# Side-chain substitutions in a nanobody designed against a Methanobrevibacter protein

The target was an NADPH-dependent FMN reductase-like domain-containing protein from Methanobrevibacter, possibly represented here by a single domain. The binder was a 117-residue nanobody. All structures and binding effects below are computed predictions, not experimental findings.

Target sequence: MFTYILNMSKYIIVTGSPRVGANSDAIAEFIKESLGTNDVEIWNIYEKDYTYCHADNACKELGHCSIDDDATDLVADLKEADGAFLISPIYFGRLPGPVYTIIDRFYGVFNPAKGLDVPSPDKKIGFVLTMGGDEEAVKNAEPVAAQAGFAFSVVGFGASDSVILGGNNDPTAFANSDEEQAKVKTLVDWML

Starting nanobody sequence: QVQLQESGGGLVQAGGSLRLSCAASGSISSLNQVGWYRQAPGKQRELVAVILFGELVYADSVKGRFTISRDNAKNTVYLQMDSLRPEDTAVYYCNALEFGKSLRAYWGQGTQVTVSS

Co-folded model of the target and the binder:
Amino acid sequence: MFTYILNMSKYIIVTGSPRVGANSDAIAEFIKESLGTNDVEIWNIYEKDYTYCHADNACKELGHCSIDDDATDLVADLKEADGAFLISPIYFGRLPGPVYTIIDRFYGVFNPAKGLDVPSPDKKIGFVLTMGGDEEAVKNAEPVAAQAGFAFSVVGFGASDSVILGGNNDPTAFANSDEEQAKVKTLVDWML
Amino acid sequence: QVQLQESGGGLVQAGGSLRLSCAASGSISSLNQVGWYRQAPGKQRELVAVILFGELVYADSVKGRFTISRDNAKNTVYLQMDSLRPEDTAVYYCNALEFGKSLRAYWGQGTQVTVSS
Repeated sequence: MFTYILNMSKYIIVTGSPRVGANSDAIAEFIKESLGTNDVEIWNIYEKDYTYCHADNACKELGHCSIDDDATDLVADLKEADGAFLISPIYFGRLPGPVYTIIDRFYGVFNPAKGLDVPSPDKKIGFVLTMGGDEEAVKNAEPVAAQAGFAFSVVGFGASDSVILGGNNDPTAFANSDEEQAKVKTLVDWML
Repeated sequence: QVQLQESGGGLVQAGGSLRLSCAASGSISSLNQVGWYRQAPGKQRELVAVILFGELVYADSVKGRFTISRDNAKNTVYLQMDSLRPEDTAVYYCNALEFGKSLRAYWGQGTQVTVSS
């Protein structure tokens, strides 16, 4: 196998929807196409094998989490990425449990005494959040994205932005909505 | 929009002390994390000290010698550096994180600290 130097940006798209073939899959593919790069990883949290943080603090001496599962690989990949997206529904004004489970695994690289990633405004995390509701419901979702954005700063992200799409059980809704596609394209343009 | 400006750097002999200040324009009370990083020539920028949700956290290399503090009334973050060593020579950067609506990292332009033997 040839080894050669690549000058391409690397992006990770994390999907947090349990439905296979749902709007989140269409959104992820749209973002991948819009990025115009070959180095895009799509990571579906419901198709991976990982556990919650055990809070044993072994990582503080090791410099990495003692658990070796798919979340460990994702955290390492996020540290090296140039940008990322999280595609997730909002239920009860919050992210789903499996998304928070992944976010808690960032603790494995939170070690100020041995080194902490430098949050860079050039390393961006974009949120695509799907929810139903009116303008008041959308307004109540803003703190959710902000809180998640802070967690991503632990792996070096220094800027975030978000778009909110309608919650729709029709799996073709995003693919058939020029308006929602334009919102996501605007987020991708901000990323680039 | 918050702008950060460091001051207090300079030349000092080993064993000496300096106090760095980071003045913020705009509201510092909305900043969820404030801290100091440093970058020596040819090295990566590294954390020195951070205030995170009221907890003071230090890199091992400065623990016991450096003290971070903040004064919200003055919109200022401080780094008291005692028992300075030549290896503390670096550009020191003030950093802050805000996440009220979205994540935003703010950086100052840096202040040079040079510790001579």

The site comprised the target's mostly looped stretch from Phe110 to Pro121, a helix bearing Phe150, and a loop-to-strand segment from Phe157 to Ser160. The nanobody met it with CDR2, CDR3 and part of its framework. Numbering is sequential along each chain, not by an antibody scheme. Each step altered the baseline, meaning the best nanobody up to that point.

## 1. CDR3 position 105

The Ala105 to Val variant was predicted to engage the target more strongly than the starting design did. Alanine had packed against target Pro119 and Gly158, with a backbone hydrogen bond to the latter. Valine kept these contacts and also reached Ser120 and Pro121, suggesting that its two extra methyl groups filled spare room. It became the baseline.

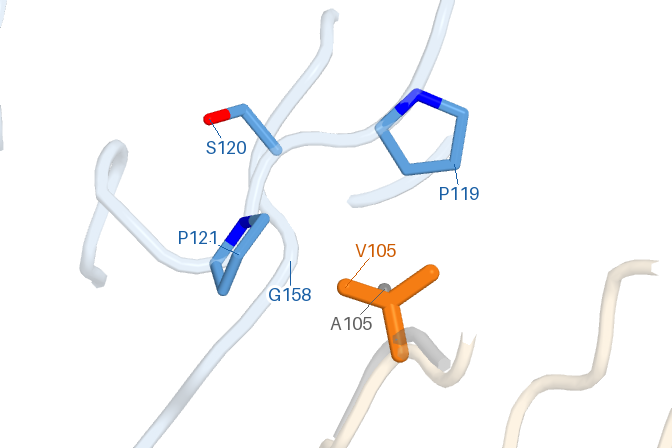
Ala105 to Val beside target Pro119, Ser120, Pro121 and Gly158, with the old side chain gray, the new one orange and target residues blue. The close-ups each come from a single predicted structure, whose polar contacts are dashed; some don't hold up in repeat predictions, and the text doesn't count them.

## 2. CDR2 position 59 and CDR3 positions 100 and 102

With Ala59 to Val, Gly100 to Asp and Ser102 to Gly, predicted affinity improved over the baseline. Val59 rested against target Ala113, which alanine had only grazed, while positions 100 and 102 remained peripheral. Binder Leu47 gained contact with target Gly115, and binder Asp60 lost its packing on Ala113. No single substitution could be credited, and all three were carried forward.

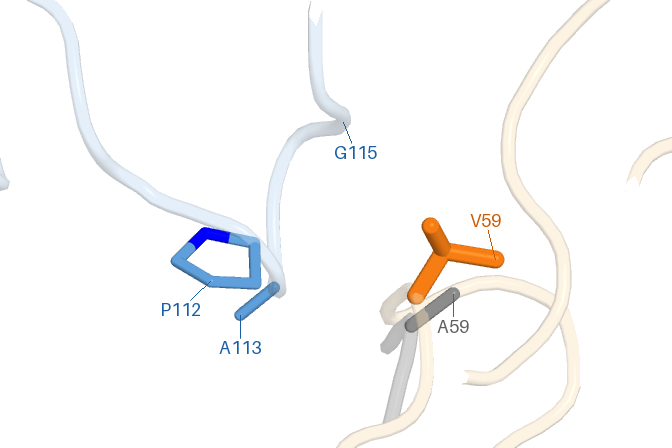
Ala59 to Val with target Pro112, Ala113 and Gly115.

## 3. CDR3 position 103

The Leu103 to Gln variant, set against the baseline, was a far weaker predicted binder, with no reliable bound arrangement. Leucine had lain against target Gly149, Ser153, Phe157, Gly158 and Ala159 while its backbone hydrogen-bonded to Ser160. A polar amide was probably costly to bury in this largely nonpolar recess. Leucine was retained.

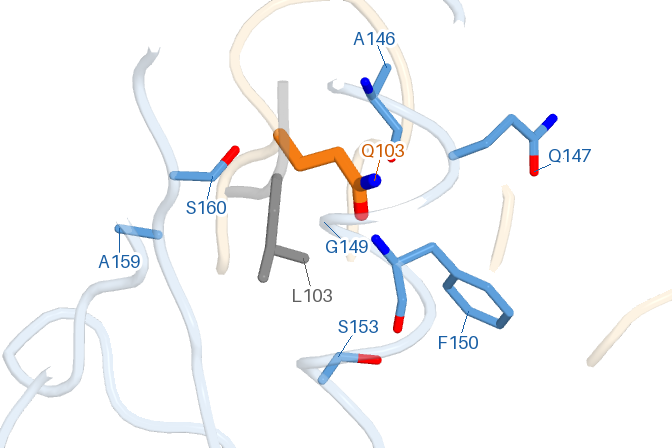
Leu103 to Gln, overlaid on the baseline pose, near target Gly149, Phe150, Ser153 and Ser160.

## 4. CDR2 position 57

Val57 to Thr was modeled next and appeared to leave binding essentially unaffected. Threonine, which has nearly the same shape as valine, preserved the contact with target Pro112 and added Ala113, while binder Val105 lost touch with target Ser120. The position seemed to tolerate a hydroxyl without profiting from it, and the baseline stood.

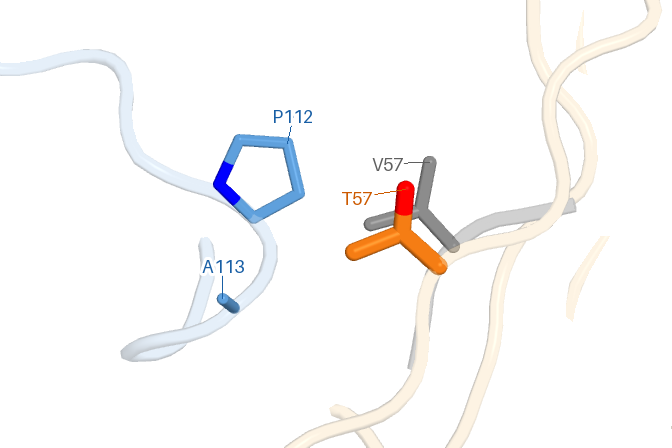
Val57 to Thr with target Pro112 and Ala113.

## 5. CDR2 position 59 and CDR3 positions 95, 97 and 104

The variant combining Val59 to Tyr, Asn95 to Met, Leu97 to Lys and Arg104 to Ser was predicted to bind less avidly than the baseline. Tyr59 extended from target Ala113 to Lys114 and Gly115, and Lys97 kept the contact with Pro119 while adding a hydrogen bond to Ser153. Positions 95 and 104 contributed little contact before or after.

However, binder Val105 lost target Ser120 and Pro121, and binder Leu47 lost Gly115. These losses, or the cost of partly burying lysine's charge, may have outweighed the gains. The set was discarded.

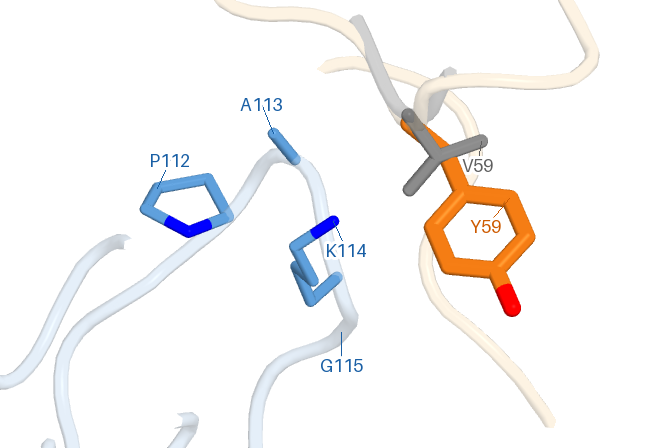
Val59 to Tyr with target Pro112, Ala113, Lys114 and Gly115.

## 6. CDR2 positions 53, 57 and 59 and CDR3 position 105

With Phe53 to Leu, Val57 to Ile, Val59 to Ala and Val105 to Ala, the modeled nanobody engaged the target less strongly than the baseline did. Leu53 gave up the contact with target Phe150, Ile57 stayed on Pro112, and Ala59 only brushed Ala113. Ala105 no longer reached Ser120 or Pro121. This reversal of step 1 was a plausible contributor, although not isolated here. None was adopted.

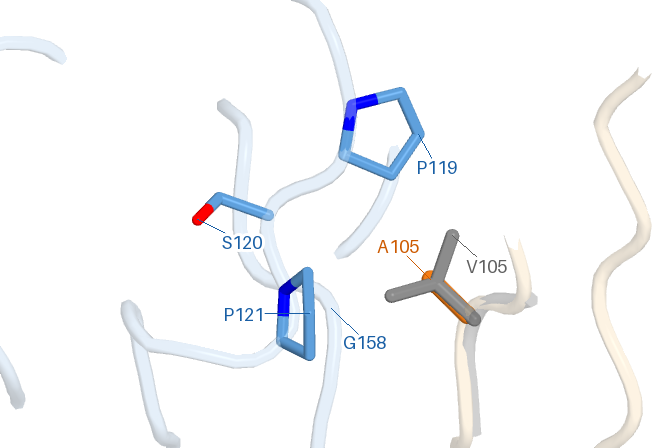
Val105 to Ala with target Pro119, Ser120, Pro121 and Gly158.

## 7. CDR3 position 105

For Val105 to Ile, predicted affinity fell far below the baseline. Despite being larger, isoleucine packed only against target Pro119 and Gly158, and the backbone hydrogen bond to Gly158 disappeared. Target Pro119 also lost its contact with binder Leu97 and its backbone hydrogen bond from binder Trp107. One extra carbon apparently sufficed to unseat the neighboring interface, so valine stayed.

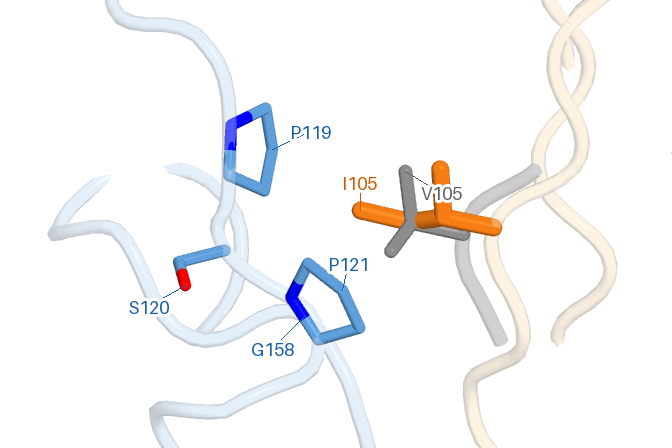
Val105 to Ile with target Pro119, Ser120, Pro121 and Gly158.

## 8. CDR2 positions 58 and 59 and CDR3 positions 104 and 105

The variant carrying Tyr58 to Arg, Val59 to Ala, Arg104 to Lys and Val105 to Thr was a weaker predicted binder than the baseline. Thr105 added a hydrogen bond to the backbone of target Gly158 but lost Ser120 and Pro121. Ala59 drew away from target Ala113, and positions 58 and 104 remained marginal. Binder Asp60 lost both its backbone hydrogen bond to Ala113 and a salt bridge to target Lys114. Either region could have been responsible, and the set was dropped.

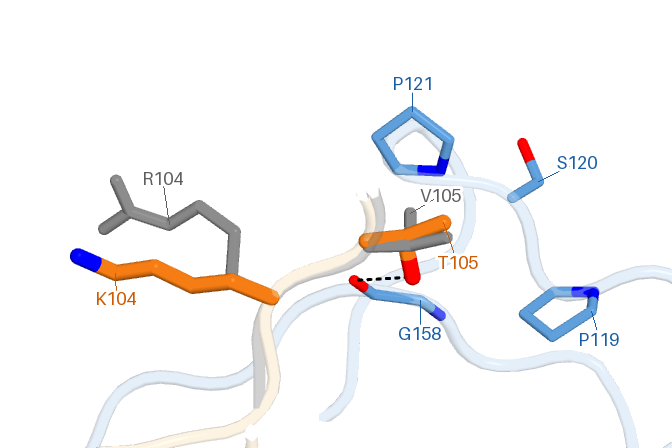
Val105 to Thr and Arg104 to Lys with target Pro119, Ser120, Pro121 and Gly158.

## 9. CDR3 positions 97, 103 and 105

Leu97 to Ser, Leu103 to Gln and Val105 to Tyr were modeled together and appeared to impair binding severely. No dependable complex emerged. Gln103 had been enough to cause this in step 3, so little could be learned about the small polar serine or the bulky tyrosine, both replacing residues that had packed on target Pro119. The baseline was unchanged.

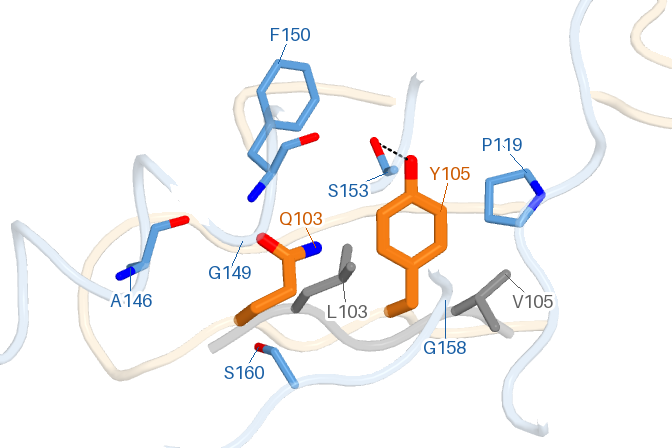
Leu103 to Gln and Val105 to Tyr with target Pro119, Phe150, Ser153, Gly158 and Ser160.

## 10. CDR2 position 57

The Val57 to Met variant was expected to bind more avidly than the baseline. Methionine kept the contact with target Pro112 and extended to Phe110, while binder Asp60 regained its packing on target Ala113. The long, flexible side chain probably helped by reaching an aromatic ring that valine, threonine and isoleucine had not. Met57 was carried forward.

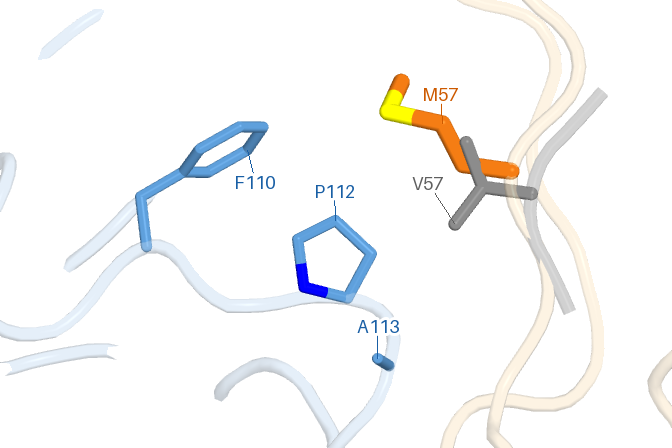
Val57 to Met with target Phe110, Pro112 and Ala113.

## 11. CDR2 position 53

The Phe53 to Leu variant engaged the target about as strongly as the baseline did in the model. Phenylalanine had packed against target Phe150, whereas leucine made no persistent contact. This aromatic pairing seemed dispensable, perhaps because binder Leu52 and Phe99 also covered that ring. The baseline kept Phe53.

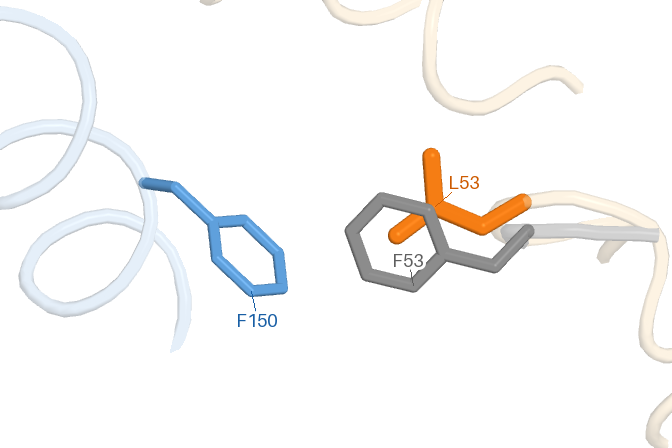
Phe53 to Leu with target Phe150.

## 12. CDR2 position 59 and CDR3 positions 99 and 103

With Val59 to Leu, Phe99 to Gln and Leu103 to Lys, predicted affinity dropped sharply, and the nanobody could not be placed with confidence. Val59 had only skimmed the target in this baseline, but Phe99 had packed on target Phe150 and Leu103 had filled the adjacent recess. Putting polar and charged groups at these two hydrophobic contacts was the likely cause, consistent with step 3. The set was rejected.

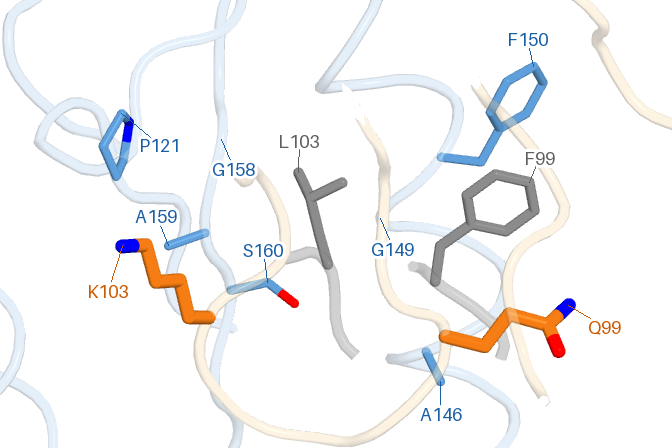
Leu103 to Lys and Phe99 to Gln, overlaid on the baseline pose, near target Ala146, Gly149, Phe150 and Gly158.

## 13. CDR1 position 32

The Asn32 to Gln variant, set against the baseline, was a roughly equivalent predicted binder. Neither amide made lasting contact with the target, so the added methylene presumably had nothing to act on. Asparagine was kept.

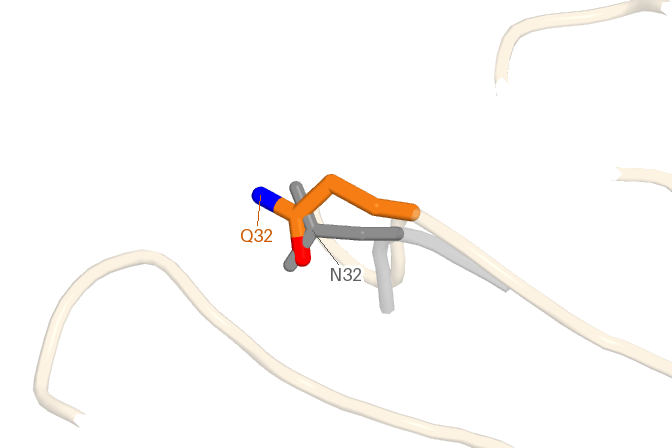
Asn32 to Gln, with no target residue near enough to be drawn.

## 14. CDR3 positions 97, 100, 104 and 105

Modeled together, Leu97 to Tyr, Asp100 to Ser, Arg104 to Thr and Val105 to Lys appeared to impair binding greatly, leaving no credible bound structure. Asp100 and Arg104 had been peripheral, whereas Leu97 and Val105 had both packed on target Pro119. A long, charged lysine in the space that had not accommodated isoleucine was a likely cause, and tyrosine may have added crowding. None was retained.

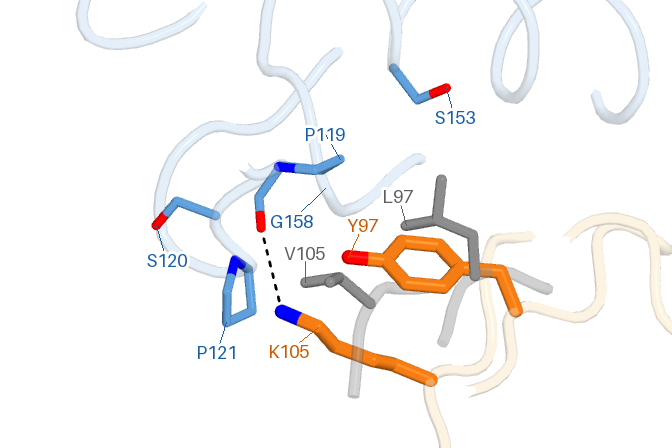
Val105 to Lys and Leu97 to Tyr with target Pro119, Ser120, Pro121, Ser153 and Gly158.

## 15. CDR2 position 53 and CDR3 positions 98, 99 and 103

The variant with Phe53 to Leu, Glu98 to Lys, Phe99 to Val and Leu103 to Met was expected to bind more avidly than the baseline. Met103 preserved all of leucine's contacts and added target Phe150, and Val99 touched both Phe150 and Ala146. Leu53 and Lys98 made no stable contact. Binder Asn32, Gln33 and Leu97 also closed onto Phe150, although binder Tyr37 lost a hydrogen bond to the backbone of target Asp117.

Removing two bulky rings may have let other residues settle around Phe150. Leu53 alone had been neutral in step 11, and the other substitutions were not separated. All four entered the baseline.

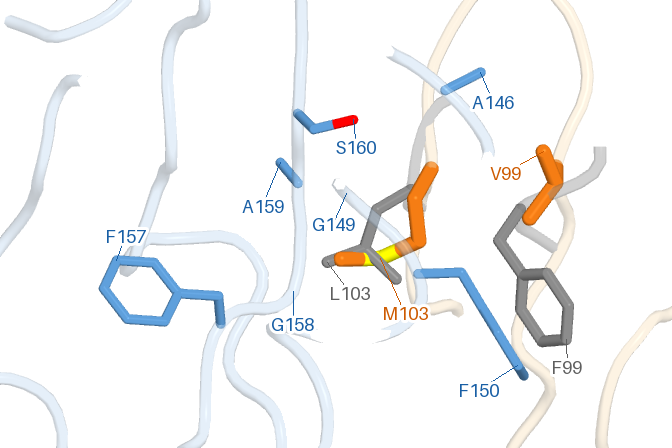
Leu103 to Met and Phe99 to Val with target Ala146, Gly149, Phe150, Phe157 and Ser160.

## 16. CDR3 positions 100, 104 and 105

With Asp100 to Phe, Arg104 to Tyr and Val105 to Leu, the nanobody was predicted to engage the target far less strongly than the baseline did. Phe100 stayed at the periphery. Arg104 had by then been packing on target Ala159 and hydrogen-bonding to the Ser160 backbone, and tyrosine did neither. Leu105 kept valine's packing partners but lost the backbone hydrogen bond to target Gly158. As in step 7, binder Leu97 and Trp107 lost their respective packing and hydrogen bond with target Pro119, again suggesting crowding at 105. The baseline stood.

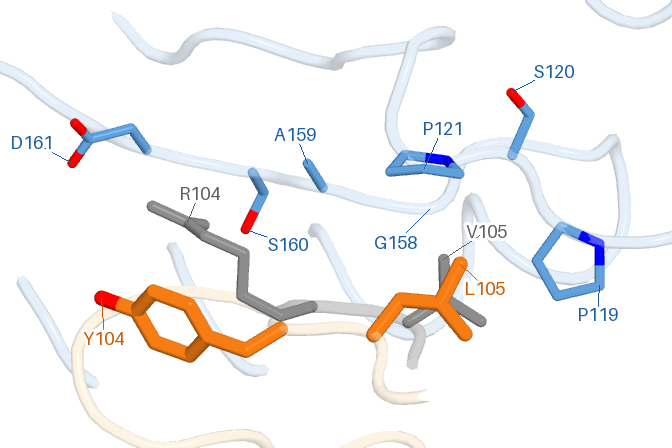
Val105 to Leu and Arg104 to Tyr with target Pro119, Pro121, Gly158, Ala159 and Ser160.

## Final design and preferences of the site

The best design came from step 15 and combined the substitutions of steps 1, 2, 10 and 15. It was predicted to bind far better than the starting nanobody, with a confidently modeled interface.

Final nanobody sequence: QVQLQESGGGLVQAGGSLRLSCAASGSISSLNQVGWYRQAPGKQRELVAVILLGELMYVDSVKGRFTISRDNAKNTVYLQMDSLRPEDTAVYYCNALKVDKGMRVYWGQGTQVTVSS

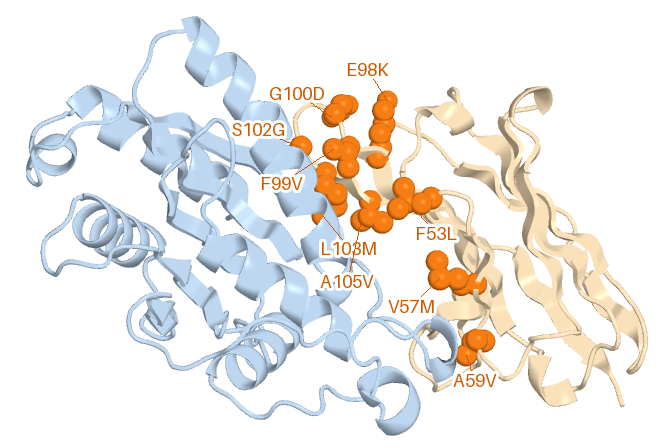
The whole final complex, with the target pale blue, the binder pale orange and side chains differing from the start as orange spheres.

The predictions favored a closely fitted, mainly hydrophobic CDR3. Binder position 103 called for a flexible nonpolar side chain, leucine or methionine, between the target's Phe150 helix and Phe157 to Ala159. Position 105 favored valine, which reached target Ser120 and Pro121 while preserving the backbone hydrogen bond to Gly158. Nonpolar residues at 97 and 99 helped cover target Pro119 and Phe150, and Arg104 added a hydrogen bond to Ser160.

In CDR2, the models favored methionine at 57 for its reach to target Phe110, while the aromatic ring at 53 was optional. The unvaried binder residues Tyr37, Arg45, Leu47, Leu52, Asp60 and Trp107 held the target stretch from Phe110 to Pro119. The predictions argued against polar or charged side chains at 103, anything larger than valine at 105, and new contacts gained at the expense of the backbone hydrogen bonds to target Ala113, Pro119 and Gly158.